# Tuning a nanobody against a GIN domain

An arginine sits on a strand near the C-terminus of the target, a GIN domain-containing protein from Hyphomicrobiales. The starting nanobody meets it with an aspartate and covers the neighboring strands and loops with CDR2 and CDR3.

Target sequence: MNIKGSGNSSATGIADAVNLSISGSGEARFEGLTAQSATVKIRGSGDAKVTAKVDADVSISGSGNVELSGHPAMRRAEIKGNGRIVQVP

Starting nanobody: QVQLVESGGGLVQAGGSLRLSCAASGLIYSIQSVGWFRQAPGKEREFVAAILNVGNTNYADSVKGRFTISRDNSKNTQYLQMNSLKPEDTAVYYCAASRIYTVRRLEDYDYWGQGTQVTVSS

All structures and binding effects here are computed predictions, not experimental findings. Numbering runs sequentially along each chain, without an antibody scheme. Every edit is to the nanobody, and each design is built on and compared with the best so far, the incumbent.

## 1. Positions 52, 101 and 103

Valine replaces Leu52, phenylalanine Tyr101 and isoleucine Val103. Leu52 rests on target Ala77 and Val103 on target Ile79, while Tyr101 lies against target Met74, Ala77 and Ile85 and pairs backbones with Ile85. Predicted target engagement falls sharply. No reliable pose emerges, and no single edit can be blamed.

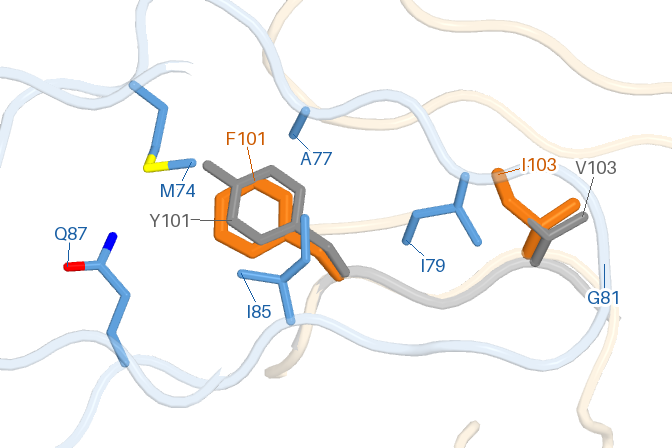
Phe101 and Ile103 near target Met74, Ala77, Ile79 and Ile85, with old side chains gray, new ones orange and target residues blue. These views use one predicted model apiece and draw its polar contacts as dashes; the text goes by what most predictions agree on, which may be fewer bonds.

## 2. Positions 54, 56 and 101

Leucine replaces Val54, which touches target Ala77, and methionines replace Tyr101 and Asn56, which touches target Glu78. The combination strongly disfavors predicted binding. The model cannot place the nanobody with confidence, leaving the cause open.

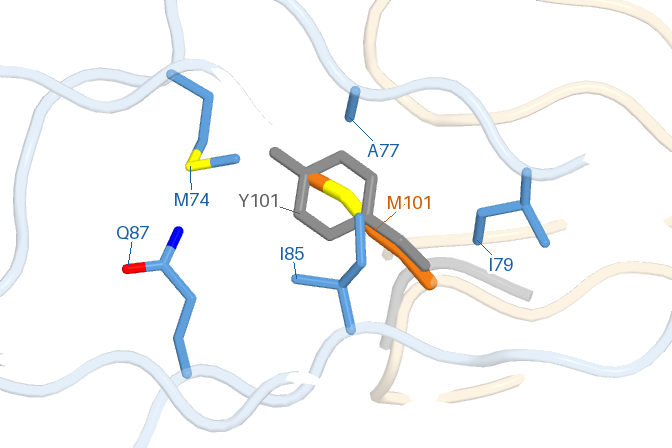
Met101 near target Met74, Ala77 and Ile85.

## 3. Positions 58, 100 and 108

Tryptophan replaces Asn58, valine Ile100 and glutamine Asp108. The originals respectively hydrogen-bond to the target's Ile79 backbone, pack against its Arg84 and Val86, and form a salt bridge with Arg84. Predicted binding comes out far weaker, with no dependable pose. Added bulk or lost charge could be responsible.

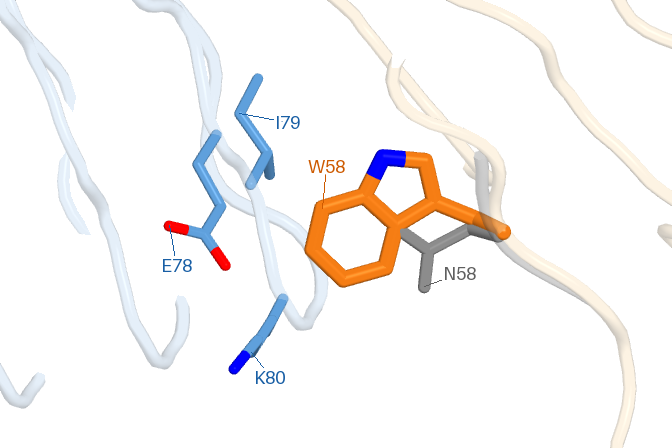
Trp58, laid onto the earlier pose, near target Glu78, Ile79 and Lys80.

## 4. Position 58

Methionine goes in place of Asn58, the partner of the target's Ile79 backbone. Predicted engagement is greatly reduced. Met58 leans on target Lys80 without that hydrogen bond, and nanobody Arg105 loses its own to target Asn82. A spot beside a lysine and backbone groups probably prefers a polar side chain.

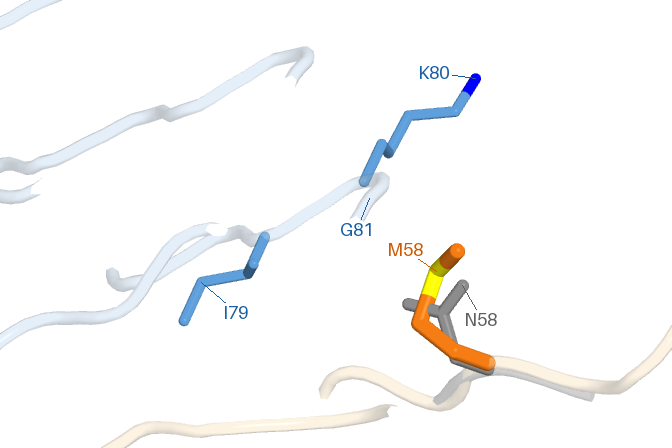
Met58 near target Ile79, Lys80 and Gly81.

## 5. Positions 52, 104 and 105

Valine replaces Leu52, methionine Arg104 and leucine Arg105. Arg104 covers target Gly81 and Asn82, and Arg105 hydrogen-bonds to the Asn82 backbone. These edits disfavor predicted binding.

Both CDR3 replacements still touch the loop, but Leu105 makes no hydrogen bond. Val52 only grazes target Ala77 and Val54 leaves it, losses that may outweigh a new bond from Asn56 to the target's Ile79 backbone.

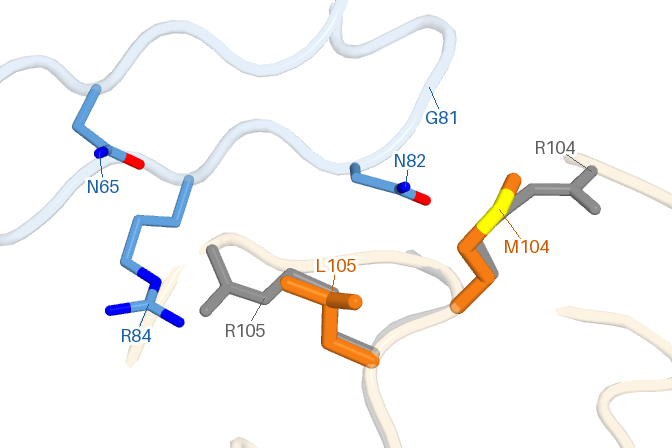
Met104 and Leu105 near target Gly81, Asn82 and Arg84.

## 6. Positions 52, 101 and 103

Proline replaces Leu52, glutamate Tyr101 and asparagine Val103, all residues that meet nonpolar target side chains. Computed binding is far weaker, and no convincing pose appears. Polar groups may suit this patch poorly, or proline may distort CDR2.

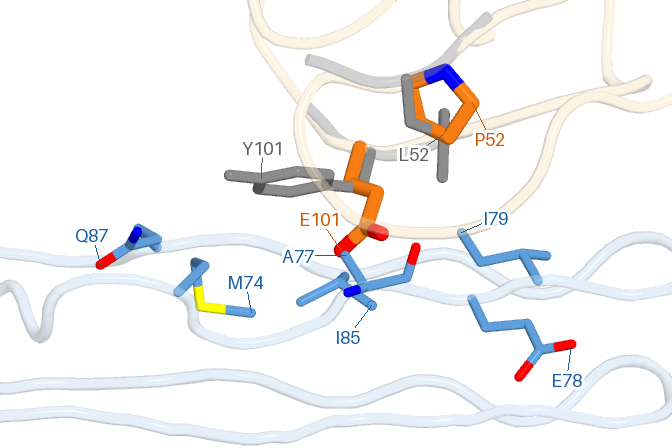
Pro52 and Glu101, laid onto the earlier pose, near target Met74, Ala77, Ile79 and Ile85.

## 7. Positions 101, 104 and 108

Histidine replaces Tyr101, lysine replaces Arg104 at the target's Gly81 loop, and glutamate replaces Asp108 opposite target Arg84. Predicted engagement drops steeply. Although each edit looks conservative, together they leave no trustworthy pose to interpret.

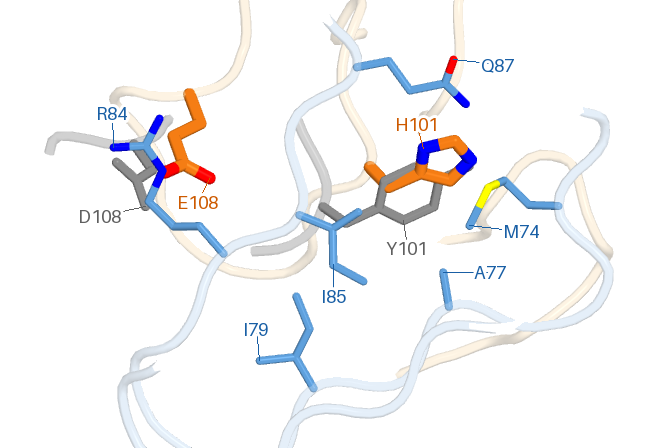
His101 and Glu108 near target Met74, Arg84 and Ile85.

## 8. Position 101

Leucine alone goes in place of Tyr101, whose ring spans target Met74, Ala77 and Ile85. The edit heavily disfavors predicted binding, and the pose becomes uncertain. Hydrophobicity apparently is not enough: the patch seems to need a broad, flat ring.

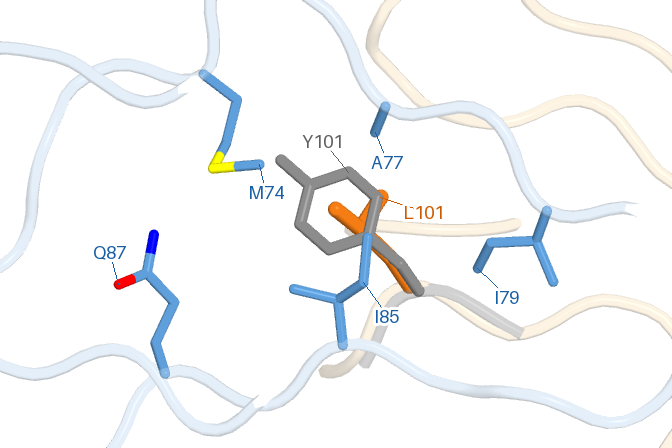
Leu101 near target Met74, Ala77 and Ile85.

## 9. Positions 56, 102 and 105

Tryptophan replaces Asn56 beside target Glu78, and tyrosine replaces Arg105 beside target Asn82. Glutamine replaces Thr102, which brushes target Ile79 and Gly83. Predicted binding comes out much weaker, without a settled pose. Crowding is possible, but the edits cannot be separated.

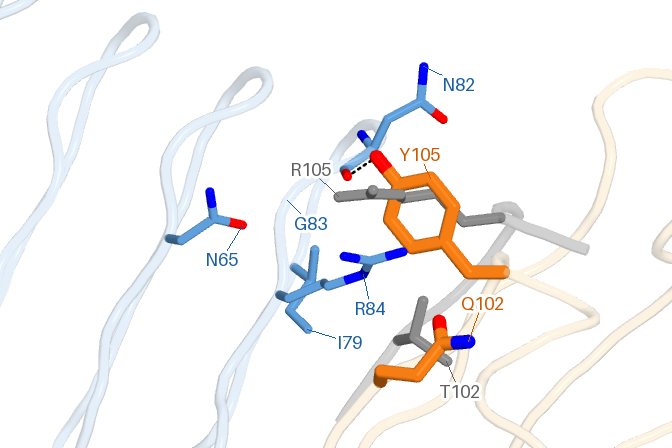
Gln102 and Tyr105 near target Ile79, Asn82, Gly83 and Arg84.

## 10. Position 102

Asparagine goes in place of Thr102, with its light touch on target Ile79 and Gly83. Predicted engagement is reduced. Asn102 brushes only Ile79, a difference that explains little; perhaps the branched threonine helps shape CDR3.

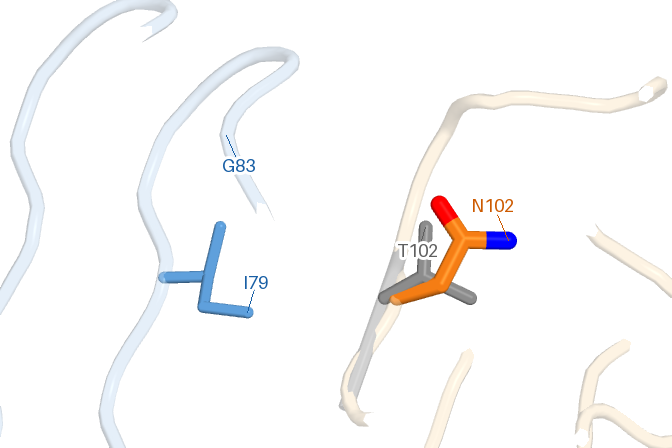
Asn102 near target Ile79 and Gly83.

## 11. Position 56

Serine goes in place of Asn56, which packs against target Glu78. The edit favors predicted binding, and this design becomes the incumbent.

Ser56 only skims target Ala77 and Glu78, and Arg105 loses its hydrogen bond to target Asn82, so the contacts do not explain the gain. A smaller residue may sit more easily against the strand.

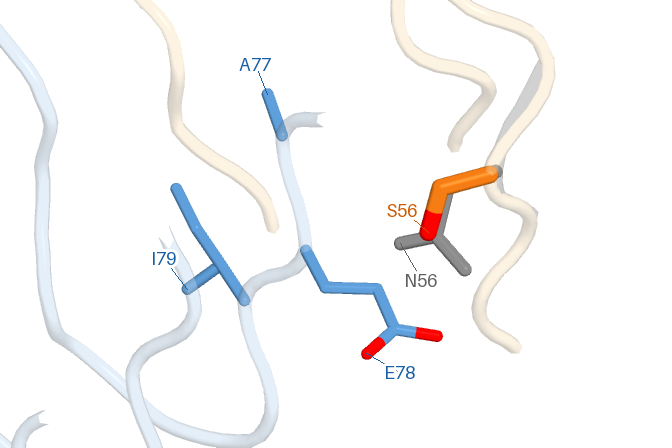
Ser56 near target Ala77, Glu78 and Ile79.

## 12. Position 58

Glutamate goes in place of Asn58, still bonded to the target's Ile79 backbone. Predicted binding comes out about equal to the incumbent's, and the edit is not kept. Glu58 gives up that bond and lies against target Lys80 but near target Glu78, so attraction and repulsion may cancel.

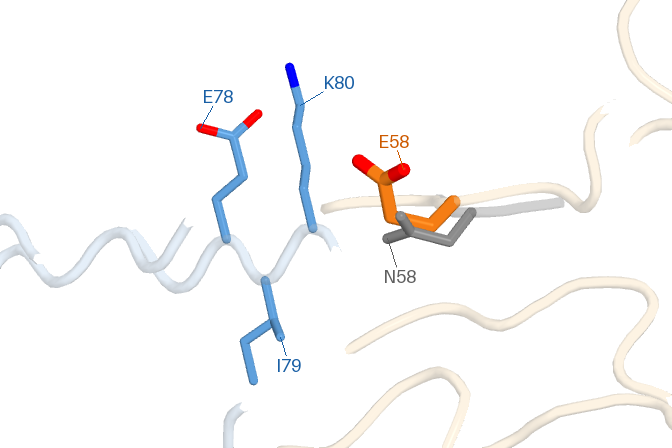
Glu58 near target Glu78, Ile79 and Lys80.

## 13. Positions 100, 105 and 108

Methionine replaces Ile100, serine Arg105 and glutamine Asp108, all residues close to target Arg84. Predicted engagement is greatly reduced. Met100 still packs against target Arg84 and Val86, and Ser105 bonds to the target's Asn82 backbone, but Gln108 hardly reaches Arg84. The missing salt bridge is a likely, though unisolated, cause.

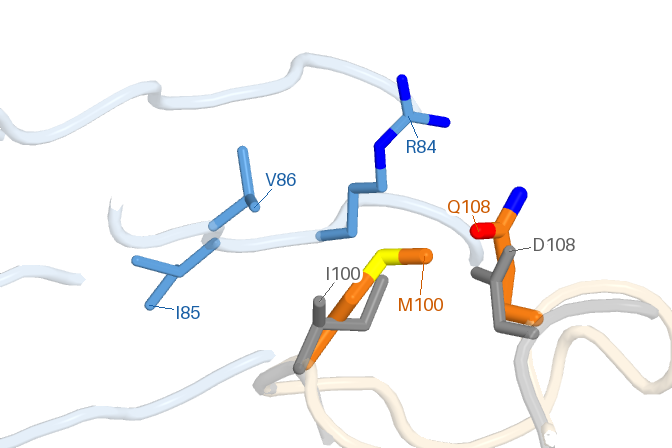
Met100 and Gln108 near target Arg84, Ile85 and Val86.

## 14. Position 106

Alanine goes in place of Leu106, which has no lasting target contact. The influence on predicted binding is neutral, and the incumbent stays. Asp108 gains some packing against target Arg84, but Ala106 also stays clear of the target, probably explaining the indifference.

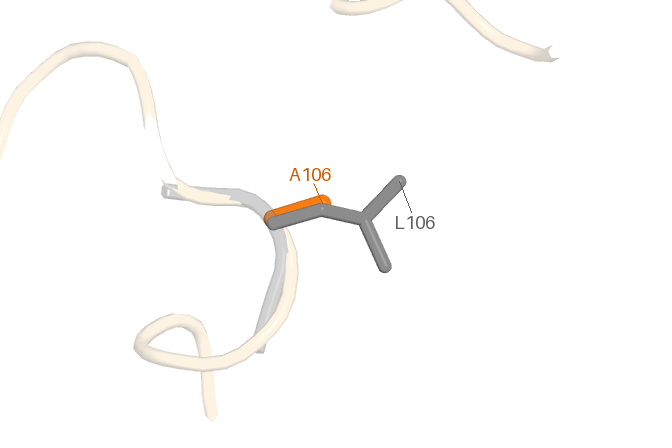
Ala106, with no target residue close enough to draw.

## 15. Positions 32, 58 and 103

Lysine replaces Gln32, a CDR1 residue with no stable target contact. Glutamate replaces Asn58 and threonine replaces Val103, both next to target Ile79. Predicted binding comes out stronger, and all three edits pass into the new incumbent.

Glu58 now forms a salt bridge with target Lys80. Thr103, shaped like valine but bearing a hydroxyl, keeps the Ile79 packing, and both residues hydrogen-bond to the target's Gly81 backbone. Nanobody Thr57 gains a backbone hydrogen bond to Lys80, Ser56 settles against target Glu78, and Lys32 grazes target Gln87. Since glutamate alone was neutral, the gain seems to need at least one companion edit.

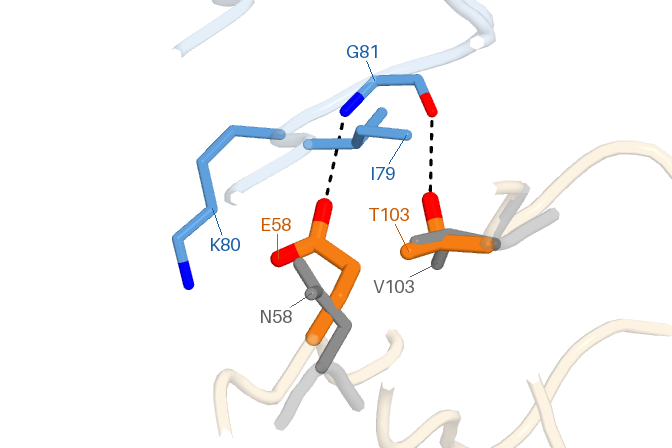
Glu58 and Thr103 near target Ile79, Lys80 and Gly81.

## 16. Position 104

Tyrosine goes in place of Arg104, which rests on target Gly81. Predicted engagement is reduced. Tyr104 keeps that contact, but the hydrogen bonds from Thr57 to target Lys80 and Glu58 to Gly81 disappear. The ring may disturb the neighboring polar network.

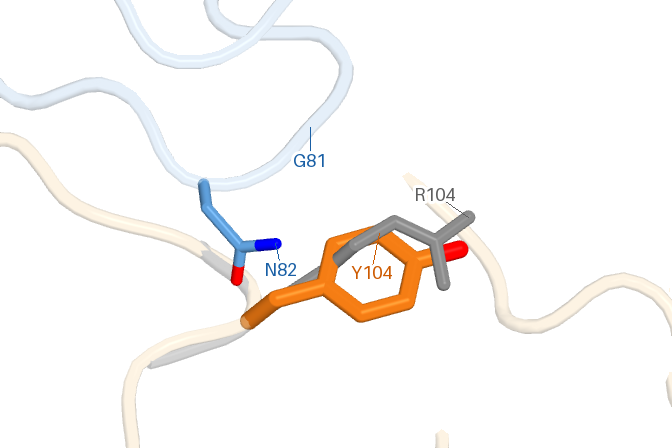
Tyr104 near target Gly81 and Asn82.

## 17. Position 101

Phenylalanine alone goes in place of Tyr101, on target Met74, Ala77 and Ile85. The edit is neutral for predicted binding, so tyrosine stays. Phe101 preserves the packing and backbone pairing and also touches target Gln87. The hydroxyl appears dispensable, which casts suspicion on the other edits in design 1.

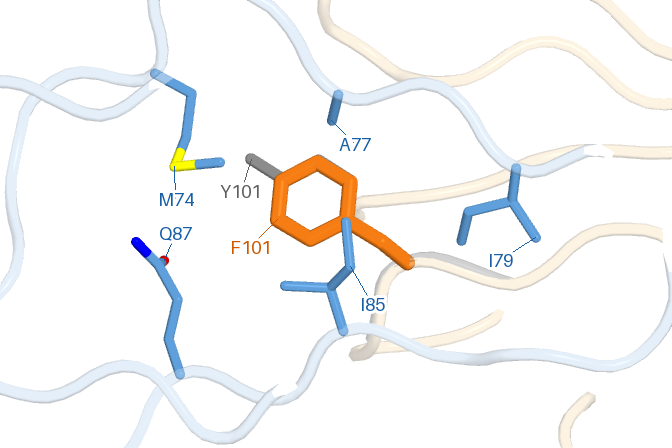
Phe101 near target Met74, Ala77, Ile85 and Gln87.

## 18. Position 105

Tyrosine goes in place of Arg105, which packs against target Asn82 near the like-charged Arg84. Predicted binding comes out far weaker. Tyr105 lies against Arg84 and abandons Asn82, suggesting that a good fit to the loop matters more than relieving repulsion.

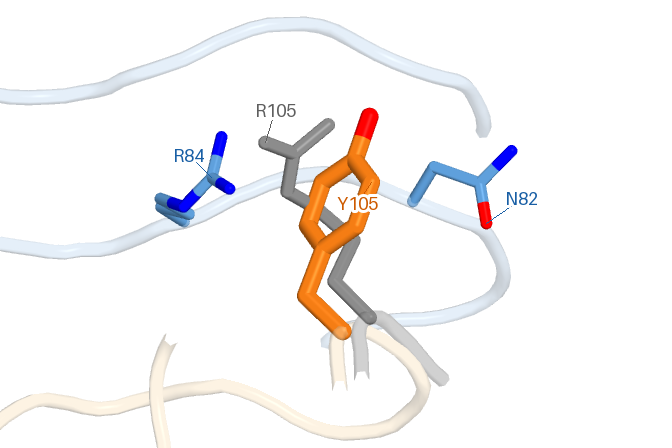
Tyr105 near target Asn82 and Arg84.

## What the target wants

Design 15 is the best overall. It carries Lys32, Ser56, Glu58 and Thr103, and is predicted to bind far better than the start, in a confidently modelled pose.

Final nanobody: QVQLVESGGGLVQAGGSLRLSCAASGLIYSIKSVGWFRQAPGKEREFVAAILNVGSTEYADSVKGRFTISRDNSKNTQYLQMNSLKPEDTAVYYCAASRIYTTRRLEDYDYWGQGTQVTVSS

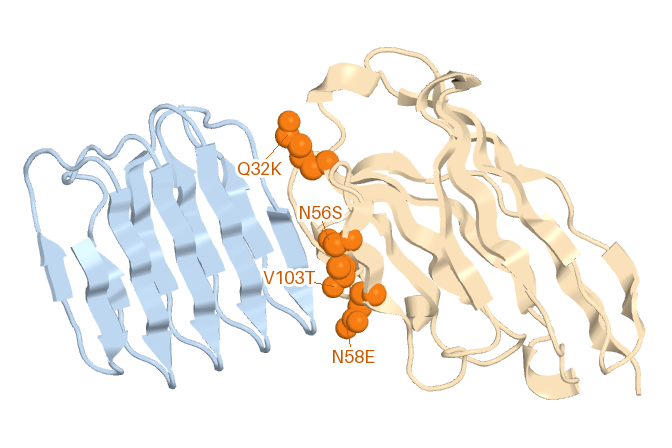
The final complex, with the target pale blue, the nanobody pale orange and side chains that differ from the start as orange spheres.

The predictions favor tyrosine or phenylalanine at nanobody position 101, covering target Met74, Ala77 and Ile85 while pairing backbones with Ile85. Leu52, Val54 and Ile100 supply the surrounding nonpolar packing.

Along the target's stretch from Ala77 to Gly81, they favor polar partners: a small serine at 56, which bonds to the Ala77 backbone in the final model, and glutamate at 58 together with threonine at 103, engaging Lys80 and Gly81. They also support keeping Thr102, the arginines at 104 and 105 against the target's loop, and Asp108 opposite target Arg84, although that aspartate was never changed alone.

The edits they most clearly disfavor are leucine at 101, methionine at 58 and tyrosine at 105, followed by tyrosine at 104 and asparagine at 102.